Researcher: The target is the methylated-DNA-[protein]-cysteine S-methyltransferase DNA binding domain-containing protein from Gammaproteobacteria: MTDRTVFYQTLAGIPQGYYTSYGRLADLCGVHVRQVQAWLRTLPRDTELPWFRIINSQRKITEHPGAPRQYQRLAEEGLIPDDRGRFPLDRYWPTSAPAGQNIKETQVRS

The starting nanobody, numbered sequentially, is: QVQLQESGGGLVQAGGSLRLSCAASGTIISDHNLGWYRQAPGKEREFVATILISTLIDYADSVKGRFTISRDNAKNTVYLQMNSLKPEDTAVYYCAVITLKLGPGARLTKYWGQGTQVTVSS

Predicted complex (target, then binder):
């Protein structure tokens, strides 16, 4: 399976009403975060892949031309940021890992 | 073509257990992302559990530790073991197969079963 195919499948696997970060997605795909950013940028405008469910590791939307639309798409799924712009921690996917940590290391804790 | 049939739902008292099954035809489940979702009356369909093709397994916080997703590739069937059931788990449960069609930008198709009712009485 190619690295780009793994990226598509992982991105498609983010459940509605949940989000993840560029770094966590990169870790899940086994690639550098810059590769994830490049692949997101090259998605067709009419893509069915949930590009809008990817935010930064501080659980905020990174400023970019699509940010207003990204806020709207997340709000349609019930995801509303707090007054500091942070999205709810309990919707940070996968839910088995702490924010900003490698999922594999987290999953081995008792 | 692709068909998903859920079974195993029913009425159970709080604290009880149920095992849901989802038999798939027209596709090979090991080639796709798989999931269970549920919809309670008056609510939107919500995520319960997933197995990605990469073998990542994850759960919604509300079911973690109580529910277990699994699959049997030889039977082309996805399971949801539900333990320590609560009235809040009452919903129609749907199996999902999420397919990825190769090509520029990739195309995503979600297949759903008809659902199976789970009712947990207090």
């Amino acid at each position: 399976m190619t690295d780009r195919t793994v990226f598509y499948q992982t991105l498609a696997g983010i459940p509605q009403g949940y989000y993840t970060s560029y770094g966590r997605l990169a870790d899940l795909c086994g690639v550098h975060v810059r590769q994830v950013q490049a692949w997101l940028r090259t998605l067709p405008r009419d893509t069915e892949l949930p590009w809008f469910r990817i935010i930064n590791s501080q659980r905020k939307i990174t400023e970019h031309p699509g940010a207003p639309r990204q806020y709207q798409r997340l709000a349609e799924e019930g995801l509303i940021p707090d007054d500091r712009g942070r999205f709810p921690l309990d919707r940070y996917w996968p839910t088995s890992a702490p924010a900003g940590q490698n999922i594999k290391e987290t999953q081995v804790r008792s | 073509q692709v068909q998903l049939q859920e079974s195993g739902g029913g009425l159970v008292q709080a604290g009880g257990s149920l095992r849901l099954s989802c038999a798939a035809s027209g596709t090979i489940i090991s080639d796709h992302n798989l999931g269970w979702y549920r919809q309670a009356p008056g609510k939107e369909r919500e995520f319960v559990a997933t197995i990605l093709i990469s073998t990542l397994i994850d759960y919604a916080d509300s079911v973690k530790g109580r529910f277990t997703i699994s699959r049997d590739n030889a039977k082309n069937t996805v399971y949801l073991q539900m333990n320590s059931l609560k009235p809040e788990d009452t919903a129609v449960y749907y199996c999902a197969v999420i397919t990825l069609k190769l090509g520029p930008g990739a195309r995503l198709t979600k297949y759903w079963g008809q659902g199976t009712q789970v009712t947990v009485s207090s």

Modeller: All structures and binding outcomes here come from computation, not measurement.

Researcher: The binder's A106, in CDR3, rests against target Y8. What does A106G do?

Modeller: It gives a poorer predicted binder, with no reliable docked arrangement. Glycine removes the methyl group that meets the ring and may also loosen the loop.

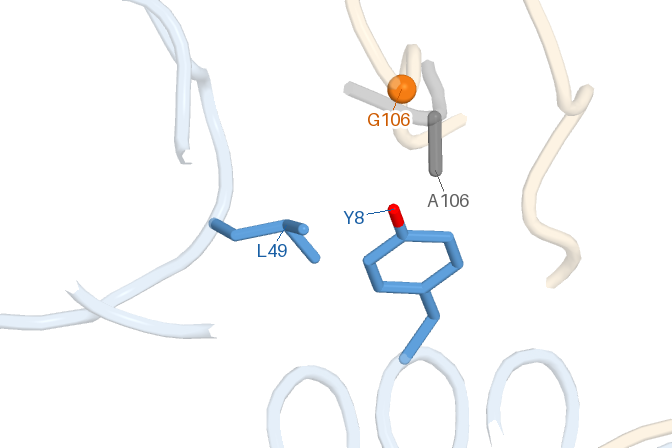
A106G near target Y8 and L49, with the old side chain gray, the new one orange and target residues blue. These views use one predicted model apiece and draw its polar contacts as dashes; the discussion ignores those that don't recur across predictions.

Researcher: What about I53A in CDR2, where the isoleucine lies against target M1 and Q9?

Modeller: This variant is a better predicted binder and becomes the template for further mutations. Alanine only grazes those residues, while binder A106 gains contact with target L49. Less bulk may let the nanobody settle more comfortably.

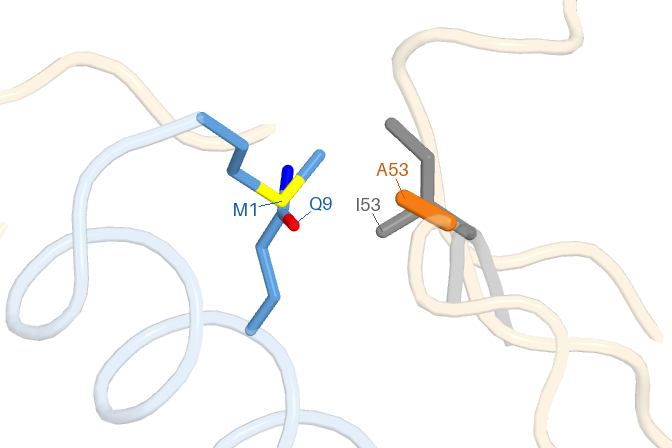
I53A beside target M1 and Q9.

Researcher: Binder I57, also in CDR2, just brushes target S96. How does I57H fare?

Modeller: The result is a poorer predicted binder. Histidine makes no lasting contact with the target, but losing so faint a touch hardly explains the decline.

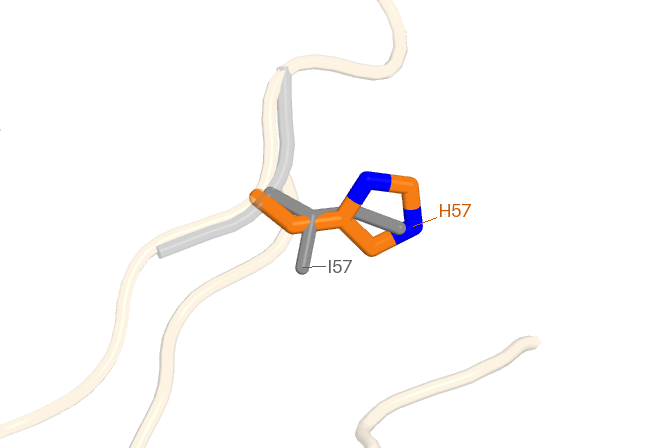
I57H, with no target residue close enough to show.

Researcher: And L56T with Y59L? In CDR2, L56 packs against target L28 and W93, and Y59's backbone hydrogen-bonds to target T95.

Modeller: Together they make a poorer predicted binder. L59 keeps the backbone bond, but T56 leaves W93 and scarcely reaches L28. Elsewhere, binder D58 gains packing against W93 and binder L100 loses target Q9. Reduced hydrophobic cover at position 56 is a plausible cause, though the two mutations cannot be separated.

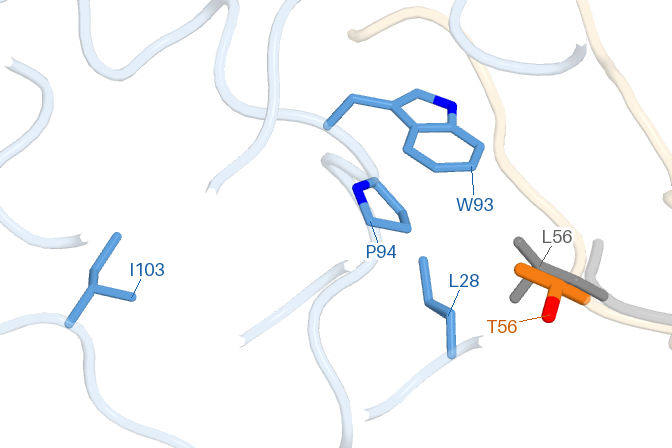
L56T with target L28, W93, P94 and I103.

Researcher: Binder A106 now contacts target Y8 and L49. What happens with A106L?

Modeller: As a predicted binder it is about level with the template, so alanine stays. Leucine keeps Y8 and trades L49 for target P44. Given the glycine result, the position seems to need a side chain without rewarding a larger one.

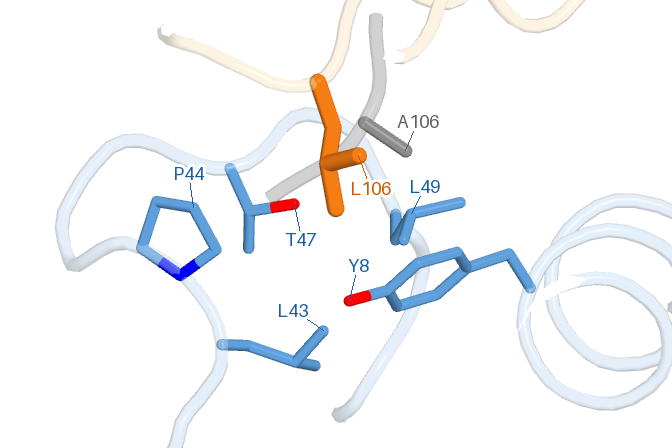
A106L among target Y8, L43, P44, T47 and L49.

Researcher: Suppose D31S comes with A53M. D31, in CDR1, lightly touches target Q9, and A53 grazes target M1 and Q9.

Modeller: That is a far poorer predicted binder, and no dependable pose emerges. Methionine may crowd a spot where alanine outdoes isoleucine, or the aspartate may be needed. Either or both could be responsible.

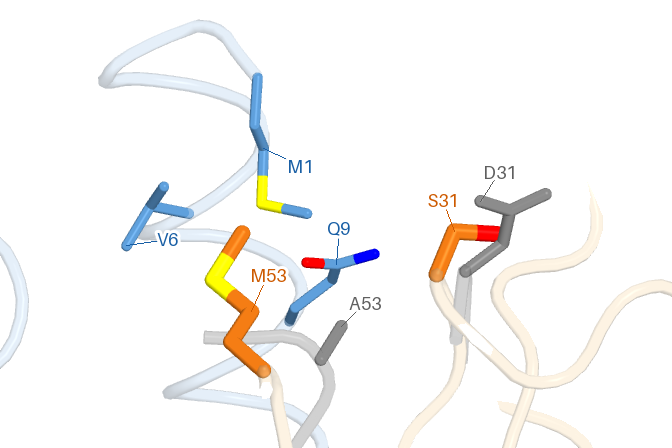
A53M and D31S, overlaid on the template's pose, near target M1, V6 and Q9.

Researcher: In this template, CDR2's L52 sits against target T10 and W93. What does L52D give?

Modeller: A much poorer predicted binder, for which the docking is uncertain. Aspartate probably cannot replace leucine's fit against the tryptophan, and burying a charge there would be costly.

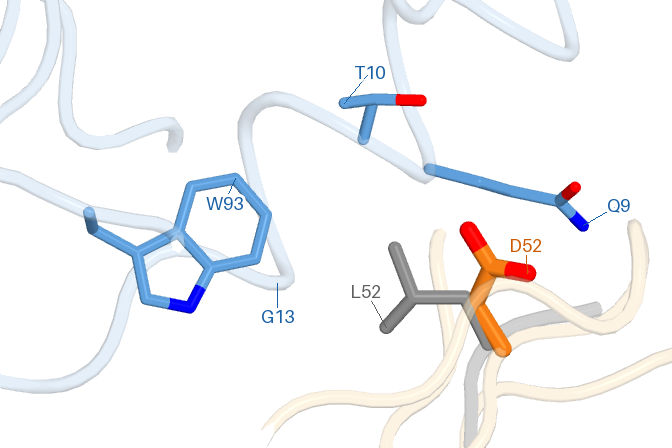
L52D, overlaid on the template's pose, with target Q9, T10, G13 and W93.

Researcher: CDR2's D58 hydrogen-bonds to target W93, T95 and S96 and packs against P94. How about D58S?

Modeller: Serine makes it a better predicted binder, and this becomes the template. S58 hydrogen-bonds to W93 and packs against it, giving up the other contacts. A small neutral hydroxyl may suit this loop better than a carboxylate, which is expensive to strip of water even when it forms more bonds.

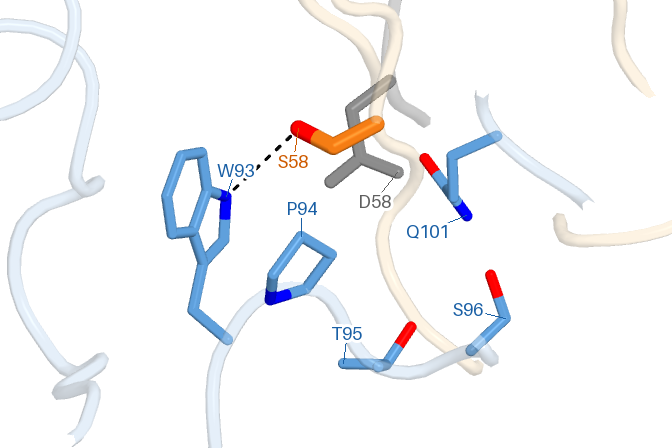
D58S beside target W93, P94, T95, S96 and Q101.

Researcher: What about L100M in CDR3, where the leucine leans on target Y8?

Modeller: The variant is a poorer predicted binder. Methionine touches both Y8 and target Q9, but the nanobody shifts position. The longer, more flexible side chain may disturb the wider fit.

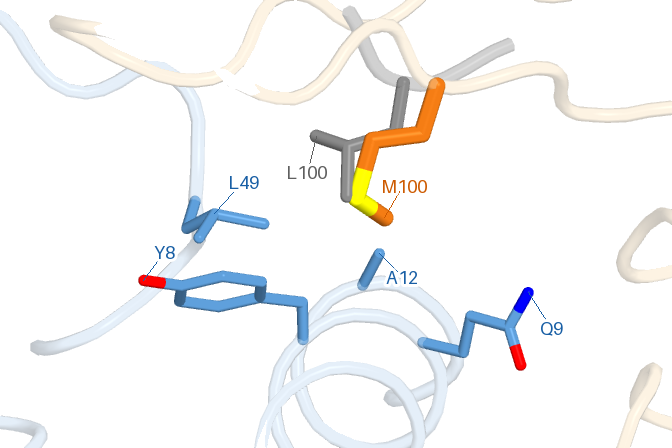
L100M with target Y8, Q9, A12 and L49.

Researcher: CDR2's S54 makes only glancing contact with target V6, Q9 and T10. Does S54T change anything?

Modeller: It yields a better predicted binder and is carried into the template. Threonine packs against V6, so its added methyl group probably provides a small hydrophobic contact on that helix.

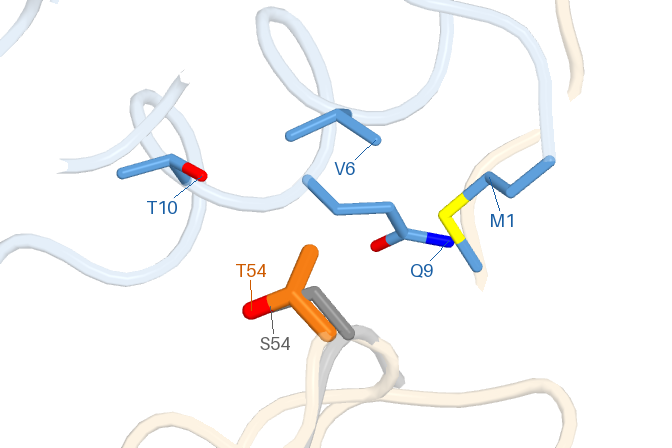
S54T near target M1, V6, Q9 and T10.

Researcher: Binder G103, in CDR3, has no persistent contact with the target. What does G103D do?

Modeller: It is neither a better nor a poorer predicted binder to any clear degree, and glycine stays. The aspartate also makes no stable contact, so its charge probably faces solvent.

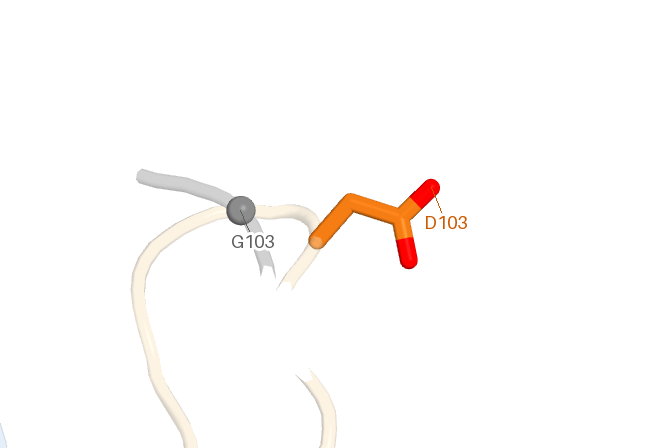
G103D, with no target residue within drawing range.

Researcher: Its neighbour L102 packs against target Y8. And L102I?

Modeller: Predicted binding is essentially unchanged, so the template stands. Isoleucine leaves Y8 and just reaches target T5, while framework K64 stops packing against target T95. Neither lost contact appears essential.

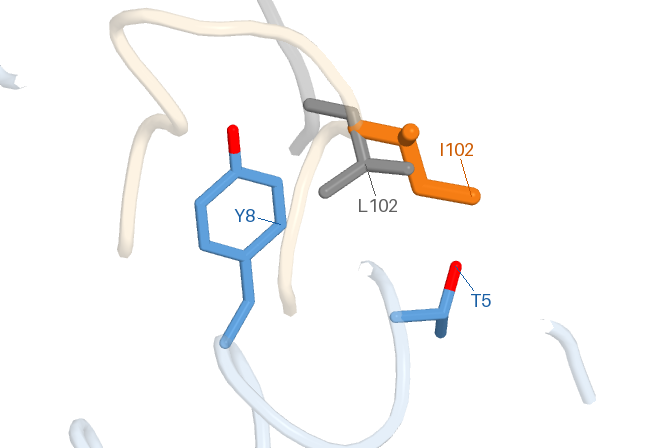
L102I beside target T5 and Y8.

Researcher: What about D31V, replacing the CDR1 aspartate that brushes target Q9?

Modeller: This is a far poorer predicted binder. Valine holds no contact with the target, the pose moves, and binder K64 loses its packing against target S96. The aspartate's light contact does not account for so much; it may help shape CDR1.

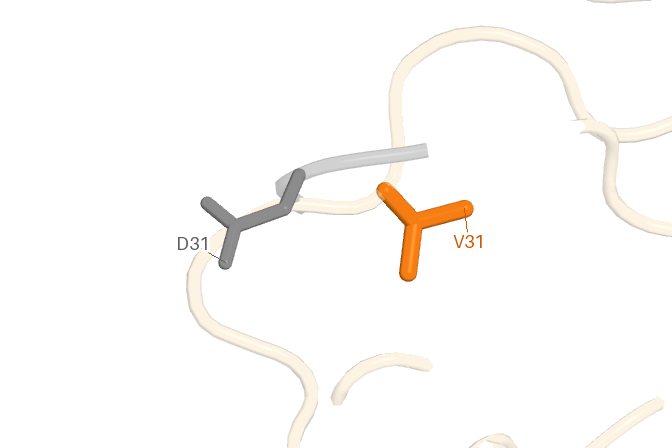
D31V, with no target residue near enough to appear.

Researcher: Now take I98T with L102I, both in CDR3. I98 has no regular target contact, and L102 lies against target Y8.

Modeller: The pair gives a better predicted binder, and both enter the template. I102 packs against target T5, while T98 stays off the target. Because L102I alone is neutral, I98T seems to make the difference, at least alongside I102. It may act indirectly, through the loop's shape.

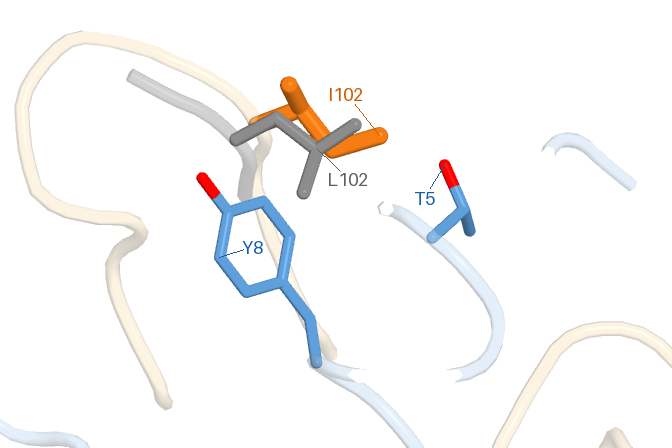
L102I, from the paired variant, with target T5 and Y8.

Researcher: How do T55G and L108I fare together? CDR2's T55 has no sustained contact. CDR3's L108 packs against target A12, E48 and L49, and its backbone hydrogen-bonds to E48.

Modeller: The variant is a comparable predicted binder, and neither mutation is kept. G55 remains out of contact. I108 loses A12 but retains the other packing and the backbone bond, which may be what matters most there.

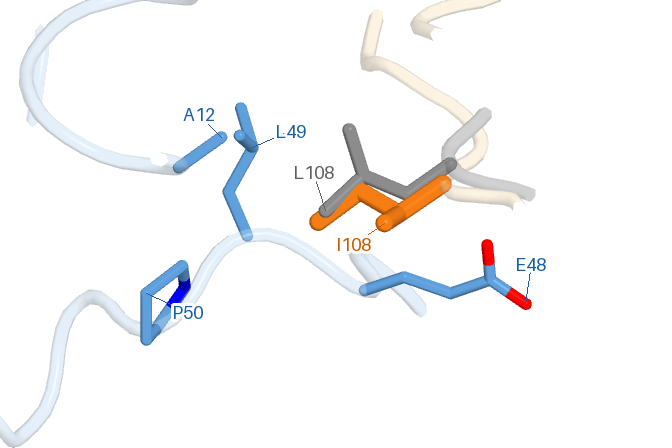
L108I with target A12, E48, L49 and P50.

Researcher: Binder L52 now packs against target G13 and W93. What does L52I do?

Modeller: It makes a far poorer predicted binder. Isoleucine keeps both contacts and adds target Q9 and T10, but binder T54 loses target V6. Branching nearer the backbone may displace CDR2. With aspartate also faring badly, the site appears to need leucine's shape as well as its hydrophobicity.

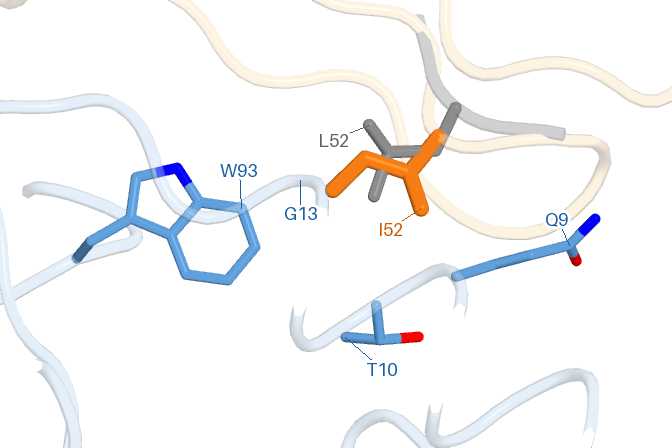
L52I among target Q9, T10, G13 and W93.

Researcher: CDR3's R107 only skims target E48 in this template. What about R107K?

Modeller: The two are about equal as predicted binders, so arginine stays. Lysine skims E48 too, and probably substitutes easily because it keeps the positive charge.

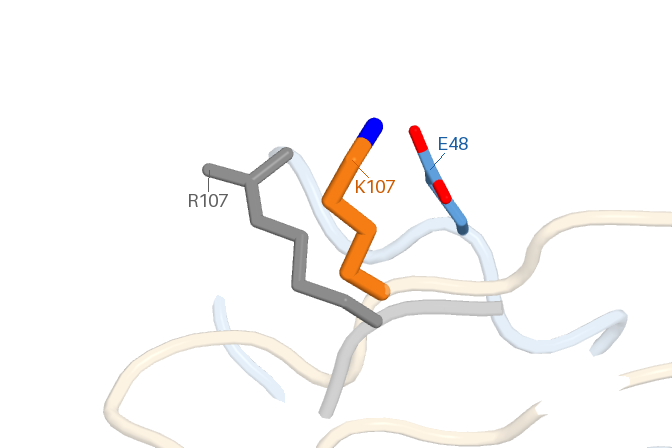
R107K beside target E48.

Researcher: Which design is best overall?

Modeller: The template carrying I53A, S54T, D58S, I98T and L102I. It is a far better predicted binder than the starting nanobody, with a confidently modelled interface. Its sequence is: QVQLQESGGGLVQAGGSLRLSCAASGTIISDHNLGWYRQAPGKEREFVATILATTLISYADSVKGRFTISRDNAKNTVYLQMNSLKPEDTAVYYCAVTTLKIGPGARLTKYWGQGTQVTVSS

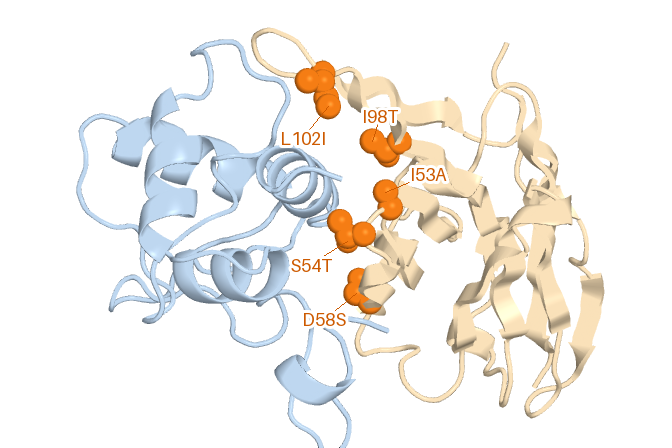
The final complex, with the target pale blue, the binder pale orange and side chains that differ from the start as orange spheres.

Researcher: So what does this target want from a binder?

Modeller: The predictions favor nonpolar packing around target W93 and along the helix bearing V6, Y8 and Q9. In CDR2, that means leucine at 52 against target G13 and W93, and probably leucine at 56 against L28 and W93. Small residues suit the positions nearby: alanine at 53 by target Q9, threonine at 54 on V6, and a neutral serine at 58 bonding to W93.

In CDR3, they favor leucine at 100 on target Y8 and Q9, at least a methyl group at 106, and a hydrophobic residue at 108 against target L49, with its backbone bonded to E48. Threonine at 98, alongside I102, appears to help without touching the target.

Binder D31 and N33 hydrogen-bond to target Q9, binder Y59, D61 and K64 bond to target T95, and framework F47 covers target P15 and Y18, though most of these are not varied individually.

The predictions argue against aspartate or isoleucine at binder position 52, valine at 31, bulk at 53, histidine at 57, methionine at 100 and glycine at 106. They also caution against simply adding contacts, since several improved variants touch the target less at the mutated position.